# A nanobody against a RidA family protein

A protein surface that mixes aromatic and aliphatic side chains with charges and exposed loop backbone poses a problem of balance. A binder has to cover the greasy parts while giving a partner to each polar group it takes away from water. The target here, a RidA family protein, presented such a surface.

Target sequence: MSIQKVYTGSAWEQSVGYCRALRIGNRIEVAGTTAMQGGEVIGEGDPYEQTKYILQIIEQALKQLDAGMHQVVRTRMYVTDISRWEEIGRAHGEFFQEVQPVATMVEVQALIDPRLLVEIEVEAYVE

Starting nanobody: EVQLLESGGGLVQPGGSLRLSCAASGFTFSKYFMSWVRQAPGKGPEWVSGISEDGSKTYYADSVKGRFTISRDNSKNTLYLQMNSLRAEDTAVYYCAKESNYHFANGISYRGQGTLVTVSS

A model of the two together, with the target as the first chain:
């Protein structure tokens, strides 16, 4: 079975056993992604900025698999404060207004770091 | 501002050795897990080695085990990679990386500008 995998080169990919994204034929899965860079949170306190940064990371992972945001079919957003859905939705819309993937947003008790407000995973399909 | 400055790269023959250094500033170096990541031309990044905050635990990709040794000097805010028995496939830009201390944070590392290692006869 031929599976293309994308790694960011983080230590956790090796020690915990995961990749950033993978492609099996026409199907692409992108791992849950947060707005963390080297232990710092980008957009602390700001779920719009966190969402925007997350989607930029996701876009880069798709490009490494010869795909783009236009091929995204599903987004799942795990958030710590659902009352801020409009801020998160605005950032999501800036990337997906033309694409219109199916989407889920749900509130979770916590993400791995309390400063993280949003985590997003994505599925894409390449015809 | 976090800064990571790699040095020590160069041209070396197969079987040779190089020692890379990374000078860190702008954060409390001793609080963070640190890694070396390399990227060969036209390839994605490959994690090479990692070291715990106090240096007591070291980790290596299978491709470099037994040939590379990671170390750190927290009094000098410096990360090192001793590379022995170098092979042509070790040719890459080598980056020092500041990692999150959390598993599954699923962001990205902070990397410096890199230093080029070329292994060629």
């Amino acid at each position: 079975m031929s599976i293309q995998k994308v790694y960011t080169g983080s230590a956790w990919e090796q020690s915990v056993g995961y990749c950033r994204a993978l492609r099996i034929g026409n199907r692409i899965e992108v791992a849950g992604t947060t707005a963390m860079q080297g232990g710092e949170v980008i957009g602390e306190g700001d779920p719009y900025e966190q969402t925007k940064y997350i989607l930029q990371i996701i876009e880069q992972a798709l490009k490494q698999l010869d795909a783009g945001m236009h091929q995204v079919v599903r987004t799942r957003m795990y958030v710590t404060d659902i009352s801020r859905w409009e801020e998160i939705g605005r950032a999501h819309g800036e990337f997906f207004q033309e694409v219109q993937p199916v989407a889920t947003m749900v509130e979770v008790q916590a993400l791995i770091d309390p400063r993280l407000l949003v985590e997003i995973e994505v599925e894409a399909y390449v015809e | 501002e976090v800064q990571l400055l790699e040095s020590g790269g160069g041209l070396v023959q197969p079987g040779g050795s190089l020692r890379l250094s990374c000078a860190a500033s702008g954060f409390t170096f001793s609080k963070y897990f640190m890694s070396w990541v390399r990227q060969a031309p036209g390839k994605g990044p490959e994690w090479v080695s990692g070291i715990s905050e106090d240096g007591s635990k070291t980790y290596y990709a299978d491709s470099v085990k037994g040939r590379f040794t990671i170390s750190r000097d927290n009094s000098k805010n410096t990360l090192y990679l001793q590379m022995n028995s170098l092979r042509a496939e070790d040719t890459a830009v080598y980056y020092c990386a500041k990692e999150s201390n959390y598993h599954f944070a699923n962001g990205i590392s902070y990397r410096g500008q890199g230093t080029l290692v070329t292994v060629s006869s």

All structures and effects on binding described here were computed, and none was measured. Residues are numbered sequentially along each chain, without an antibody scheme. Each variant carried one or two swaps and was compared with the template, meaning the best design up to that point.

## The middle of CDR3

The first variant swapped H to P at position 103, in the binder's CDR3 loop. The starting design could not be placed reliably on the target, so the histidine had no assignable contacts. In this binder, the swap was predicted to boost binding, and it entered the template. P103 rested against target W12 and V16. Proline restricts the backbone and offers a compact nonpolar ring, so it probably helped shape the loop against this patch.

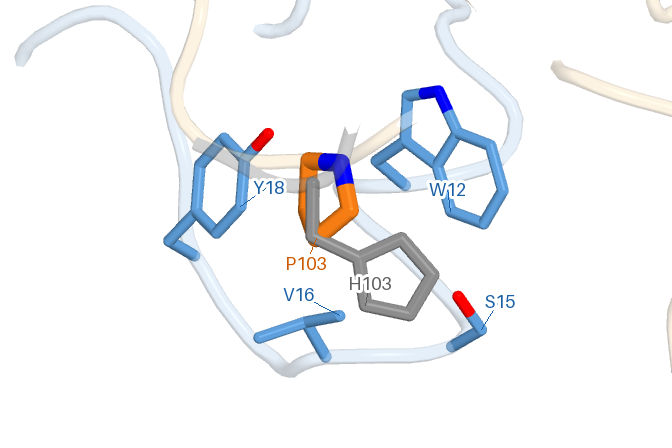
H to P at position 103, with the old side chain in gray, the new one in orange, and target W12, S15, V16 and Y18 in blue. These views use one predicted model apiece and draw its polar contacts as dashes; the text goes by what most predictions agree on, which may be fewer bonds.

Another variant combined Y to W at position 102 with F to N at position 104. Y102 had lain against target I112 and D113, hydrogen bonding to D113 and, through its backbone, to W12. F104 had covered target V16 and Y18, with a backbone hydrogen bond to Y18. The binder carrying both swaps fell far below the template in predicted binding, and no dependable complex emerged. Extra bulk at 102 or lost nonpolar surface at 104 could have been responsible, but the two could not be separated.

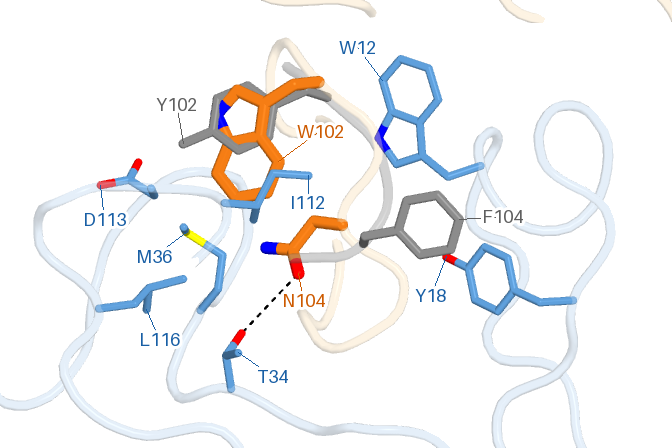
Y to W at position 102 and F to N at position 104, with target residues including W12, Y18, I112 and D113.

## Both sides of the CDR3 loop

The swap of S to I at position 109 replaced a serine that only grazed target G38. It was computed to strengthen binding and was carried forward. I109 settled against target S10, while binder Y32 lost its contact with target G39. The larger, branched side chain probably covered surface that serine could not reach.

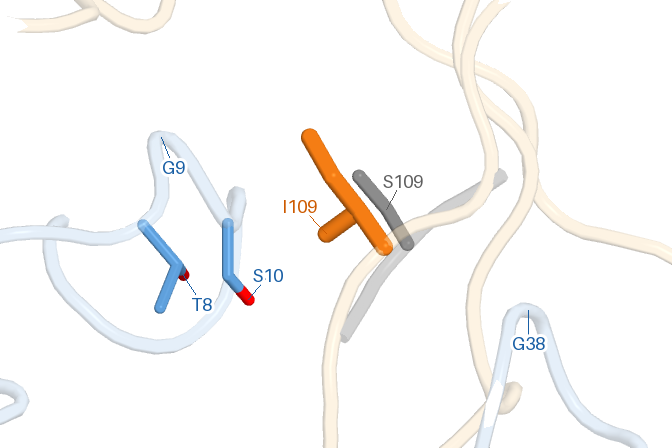
S to I at position 109, with target T8, G9, S10 and G38.

Next came Y to D at position 102, replacing the ring that met target I112 and D113 and hydrogen bonded to the latter. Predicted affinity dropped steeply. D102 made only glancing contact with target W12, M36, I112 and D113, and binder P103 came away from target V16. The likely costs were the missing ring and a negative charge placed near the target's acidic D113.

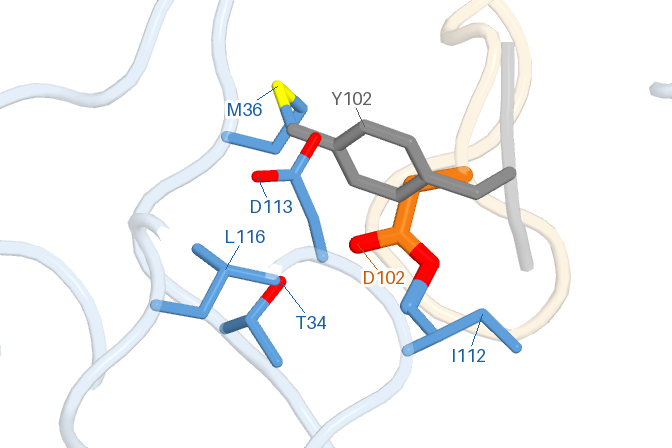
Y to D at position 102, with the old binder laid onto the new pose near target T34, M36, I112, D113 and L116.

The swap of G to V at position 107 added a side chain where the backbone had hydrogen bonded to target R20. In this binder, it reduced modelled binding. V107 reached target I57, and binder Y32 and Y110 picked up target G39 and G38, respectively. However, the bond to R20 disappeared, as did the contacts of binder Y102 with target D113 and the backbone pairing of binder N106 with target T34. Glycine probably allowed a close fit that valine distorted.

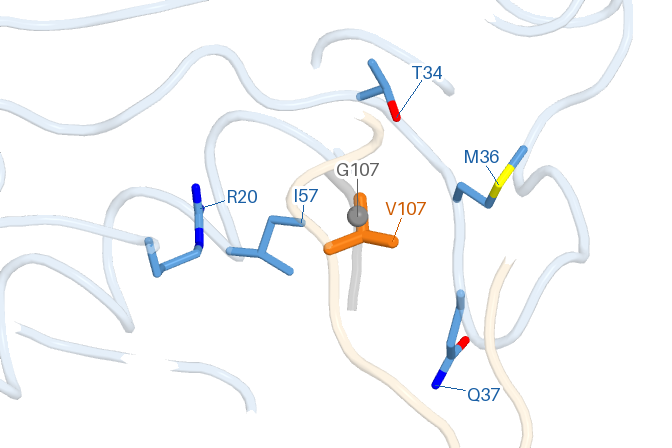
G to V at position 107, with target R20, T34, M36, Q37 and I57.

One variant paired P to I at position 103 with F to W at position 104. The proline had touched target W12 and V16, and the phenylalanine V16 and Y18. The binder carrying this pair was predicted to underperform the template by a wide margin. I103 kept only the W12 contact. W104 still touched V16 and Y18 but lacked the backbone bond to Y18, and binder Y102 lost its backbone bond to target W12. The larger residues may have displaced the loop, though neither could be blamed individually.

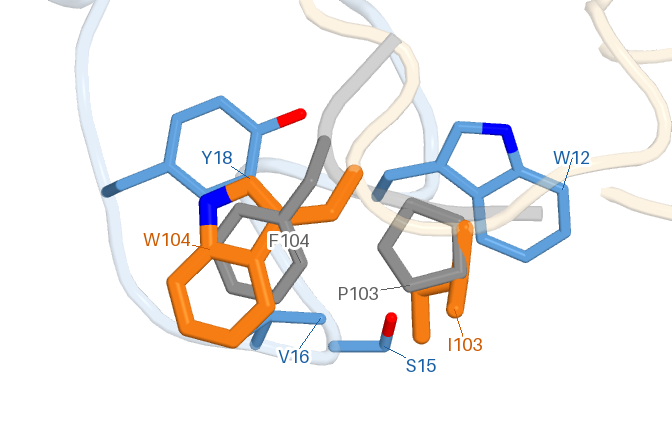
P to I at position 103 and F to W at position 104, with target W12, S15, V16 and Y18.

The swap of E to H at position 99 changed a residue that lay against target S10 and hydrogen bonded to both S10 and the backbone of A11. It was predicted to leave binding about the same, and the template kept its glutamate. H99 retained the bond to A11 and touched target S10, A11 and W12, while binder F33 also reached W12. The added packing may have offset the lost hydrogen bond to S10.

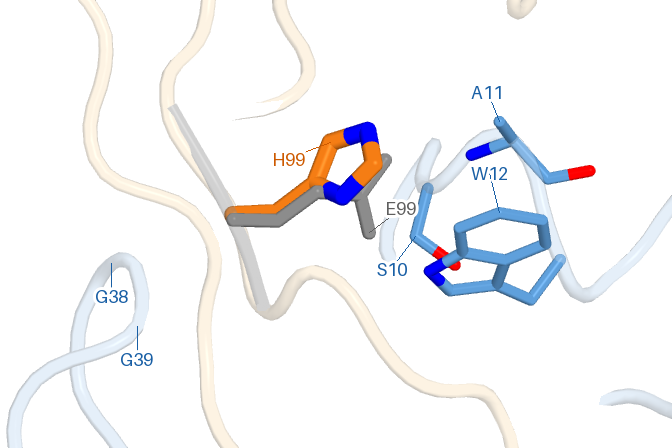
E to H at position 99, with target S10, A11, W12, G38 and G39.

With F to Y at position 104, a hydroxyl was added to the ring that covered target V16 and Y18. Predicted affinity stayed about level, and phenylalanine was retained. Y104 made the same contacts, including the backbone bond to Y18, which suggested that the hydroxyl had room but added little.

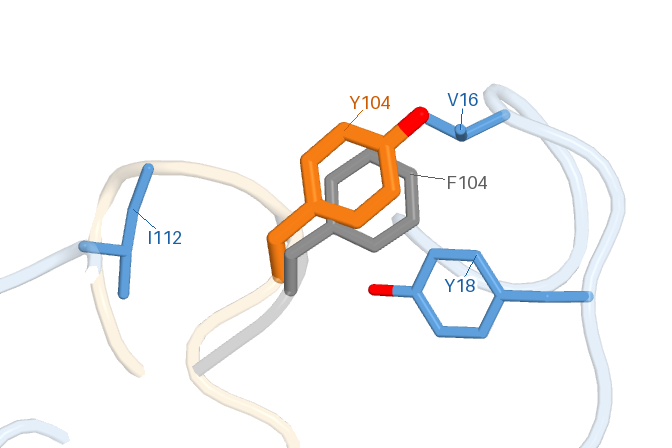
F to Y at position 104, with target V16, Y18 and I112.

A further variant joined G to R at position 107 with I to D at position 109. The glycine backbone had bonded to target R20, and the isoleucine had leaned on target S10. In this binder, the pair sharply reduced predicted binding and left no trustworthy placement on the target. Arginine may have been crowded or repelled near R20, and aspartate may have given up useful packing, but there were no contacts to distinguish these explanations.

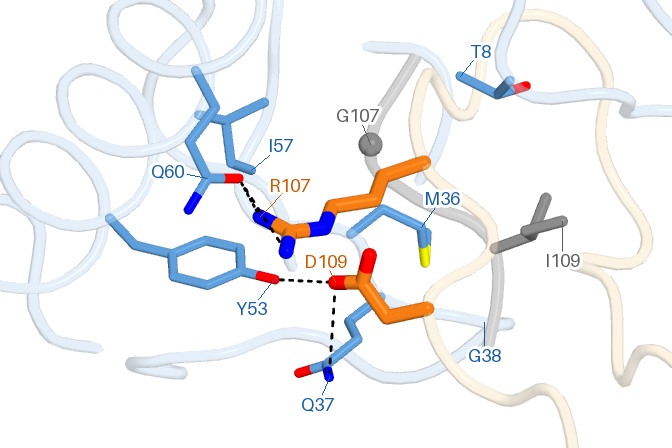
G to R at position 107 and I to D at position 109, with target residues including M36, Q37, G38, Y53 and I57.

## The base of CDR3 and the target's glycine-rich loop

The swap of K to T at position 98 replaced a lysine that lay along target G38, hydrogen bonded to its backbone and formed a salt bridge with target E40. The binder carrying threonine trailed the template in predicted binding. T98 still touched G38 but made neither polar interaction. Binder Y32 gained contact with target G39 and E40, and binder N106 with target T33. Meanwhile binder F33 left target A11, and hydrogen bonds from binder A105 to target T34 and from N106 to target G32 were lost. The long, charged lysine probably helped hold the whole loop in register.

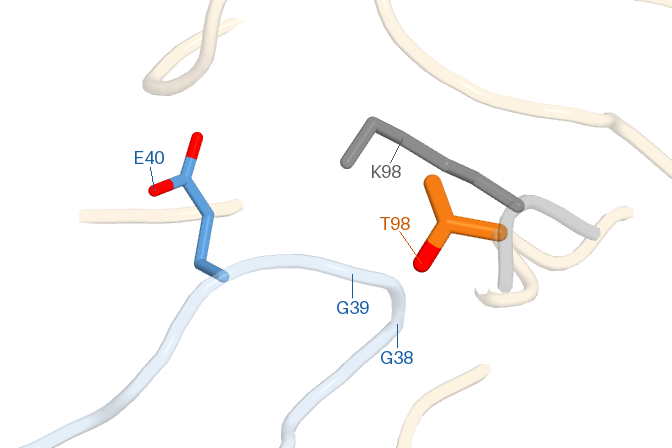
K to T at position 98, with target G38, G39 and E40.

The swap of S to D at position 100 altered a residue whose backbone bonded to target W12. It was computed to weaken binding. D100 kept that bond, touched target M36 and added hydrogen bonds to the backbone of target G38 and G39, while binder N106 lost its backbone pairing with target T34. The contacts alone did not explain the result, though stripping water from a carboxylate may have cost more than the new bonds returned.

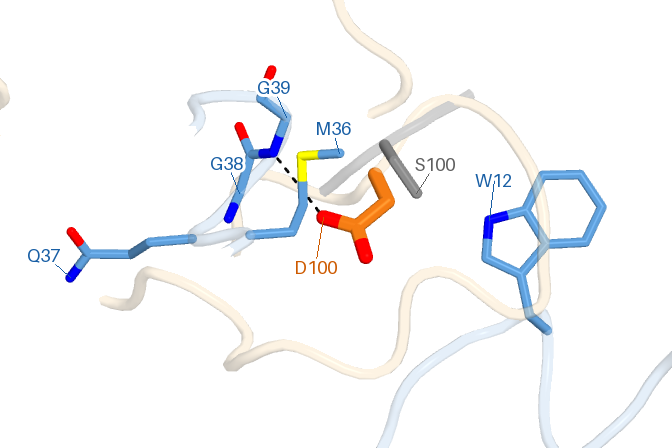
S to D at position 100, with target W12, M36, Q37, G38 and G39.

With K to M at position 98, an uncharged chain of similar length replaced the lysine that engaged target G38 and E40. Predicted affinity fell a long way, and the complex could not be modelled with confidence. Together with the threonine result, this suggested that the charged amino group mattered. Why methionine fared so much worse remained unclear.

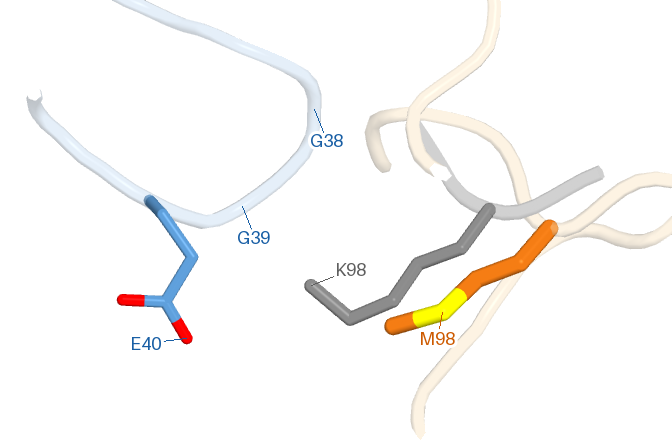
K to M at position 98, with target G38, G39 and E40.

## CDR1 and the CDR3 stretch facing target W12 to R20

Another variant combined F to V at position 33, in CDR1, with N to T at position 106. Binder F33 had touched target A11, and N106 had sat against target G32 with hydrogen bonds to R20, G32 and T34. In this binder, the two swaps lowered predicted binding. V33 had no lasting contact with the target. T106 kept the bonds to G32 and T34 and touched target Y18 but lost the bond to R20, while binder Y32 gained target G39. Either the lost aromatic contact or the altered polar network could have explained the decline.

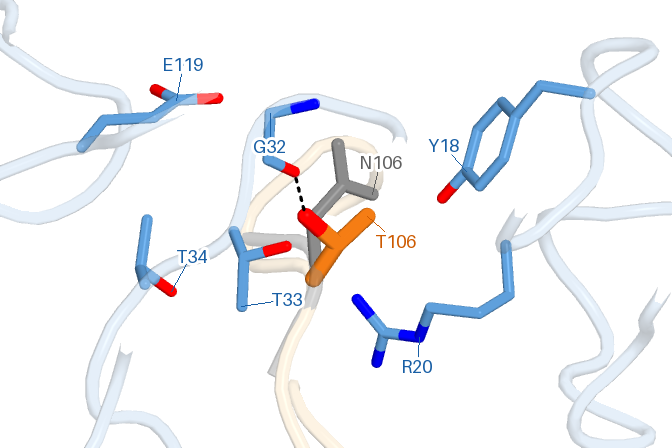
N to T at position 106, with target Y18, R20, G32, T33, T34 and E119.

The swap of S to A at position 100 came together with I to D at position 108. The serine backbone had bonded to target W12, while the isoleucine had touched target Q37 and I57 and paired its backbone with those of M36 and G38. The binder carrying both was predicted to outperform the template, and both were carried forward. A100 and D108 preserved those contacts, and D108 added a salt bridge to target R20 and a hydrogen bond to target Y53. Binder N106 lost its backbone pairing with target T34. A carboxylate with two good partners was a plausible source of the gain, but neither swap was tested alone.

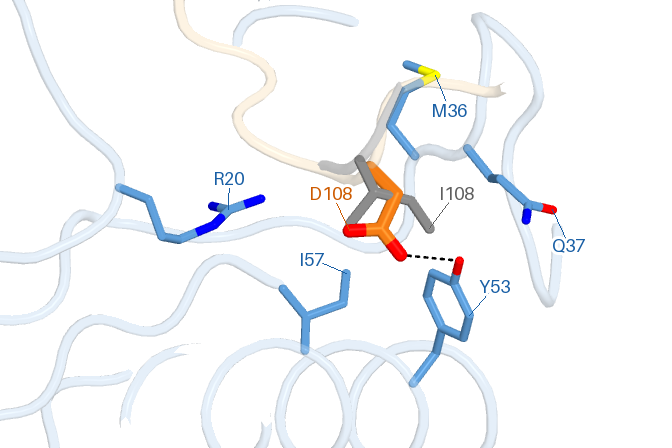
I to D at position 108, with target R20, M36, Q37, Y53 and I57.

The swap of P to F at position 103 put an aromatic ring where proline had met target W12 and V16. It was predicted to weaken binding greatly. F103 touched the same two residues, binder F33 gained target W12, and binder N106 regained packing against target G32 and its pairing with T34. However, binder F104 and N106 both lost hydrogen bonds to target Y18, and binder D108 lost its bond to target Y53. As with histidine and isoleucine here, the loop may have missed the backbone shape that proline imposed.

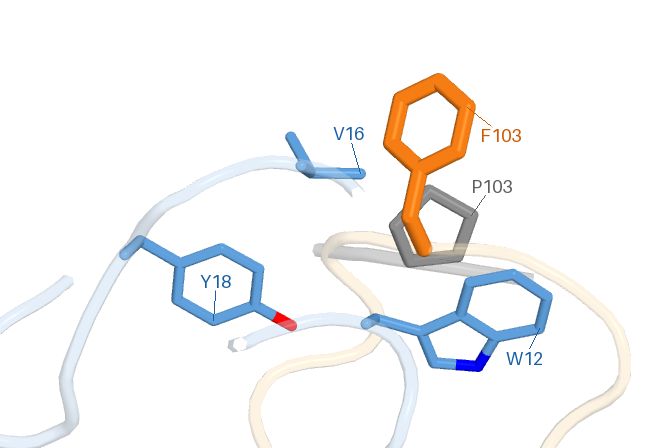
P to F at position 103, with target W12, V16 and Y18.

## The interface as a whole

The highest-ranked design carried A100, P103, D108 and I109. Its predicted binding was far better than that of the start, although its interface was modelled with only moderate confidence.

Final sequence: EVQLLESGGGLVQPGGSLRLSCAASGFTFSKYFMSWVRQAPGKGPEWVSGISEDGSKTYYADSVKGRFTISRDNSKNTLYLQMNSLRAEDTAVYYCAKEANYPFANGDIYRGQGTLVTVSS

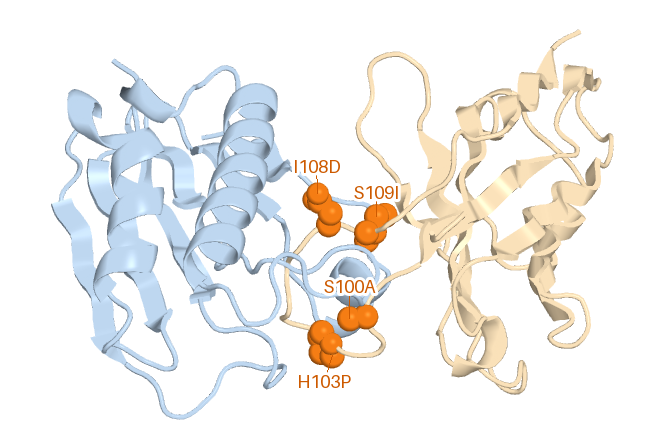
The whole final complex, with the target in pale blue, the binder in pale orange and the side chains that differ from the start as orange spheres.

The predictions favored an interface carried by binder positions 98 to 109 in CDR3. In CDR1, Y32 bonded to target E40 and F33 touched target A11, while framework residues V37, P45 and W47 together covered target T8 to A11 and Q14.

On the nonpolar side, the preferred pattern was tyrosine at 102 against target I112 and D113, proline at 103 against W12 and V16, and phenylalanine or tyrosine at 104 against V16 and Y18. Isoleucine suited position 109, and either glutamate or histidine served at 99. Charge was favored where the target offered a counterpart, with lysine at 98 facing E40 and aspartate at 108 facing R20, the latter assessed only alongside alanine at 100. The best design also kept asparagine at 106 and glycine at 107.

The predictions argued against aspartate at 100 or 102, an uncharged residue at 98, and added bulk at 103 or 107. Extra contacts often came at the expense of existing hydrogen bonds, so the favored binder kept small residues at 100 and 107 and proline at 103, with its CDR3 backbone close against the target.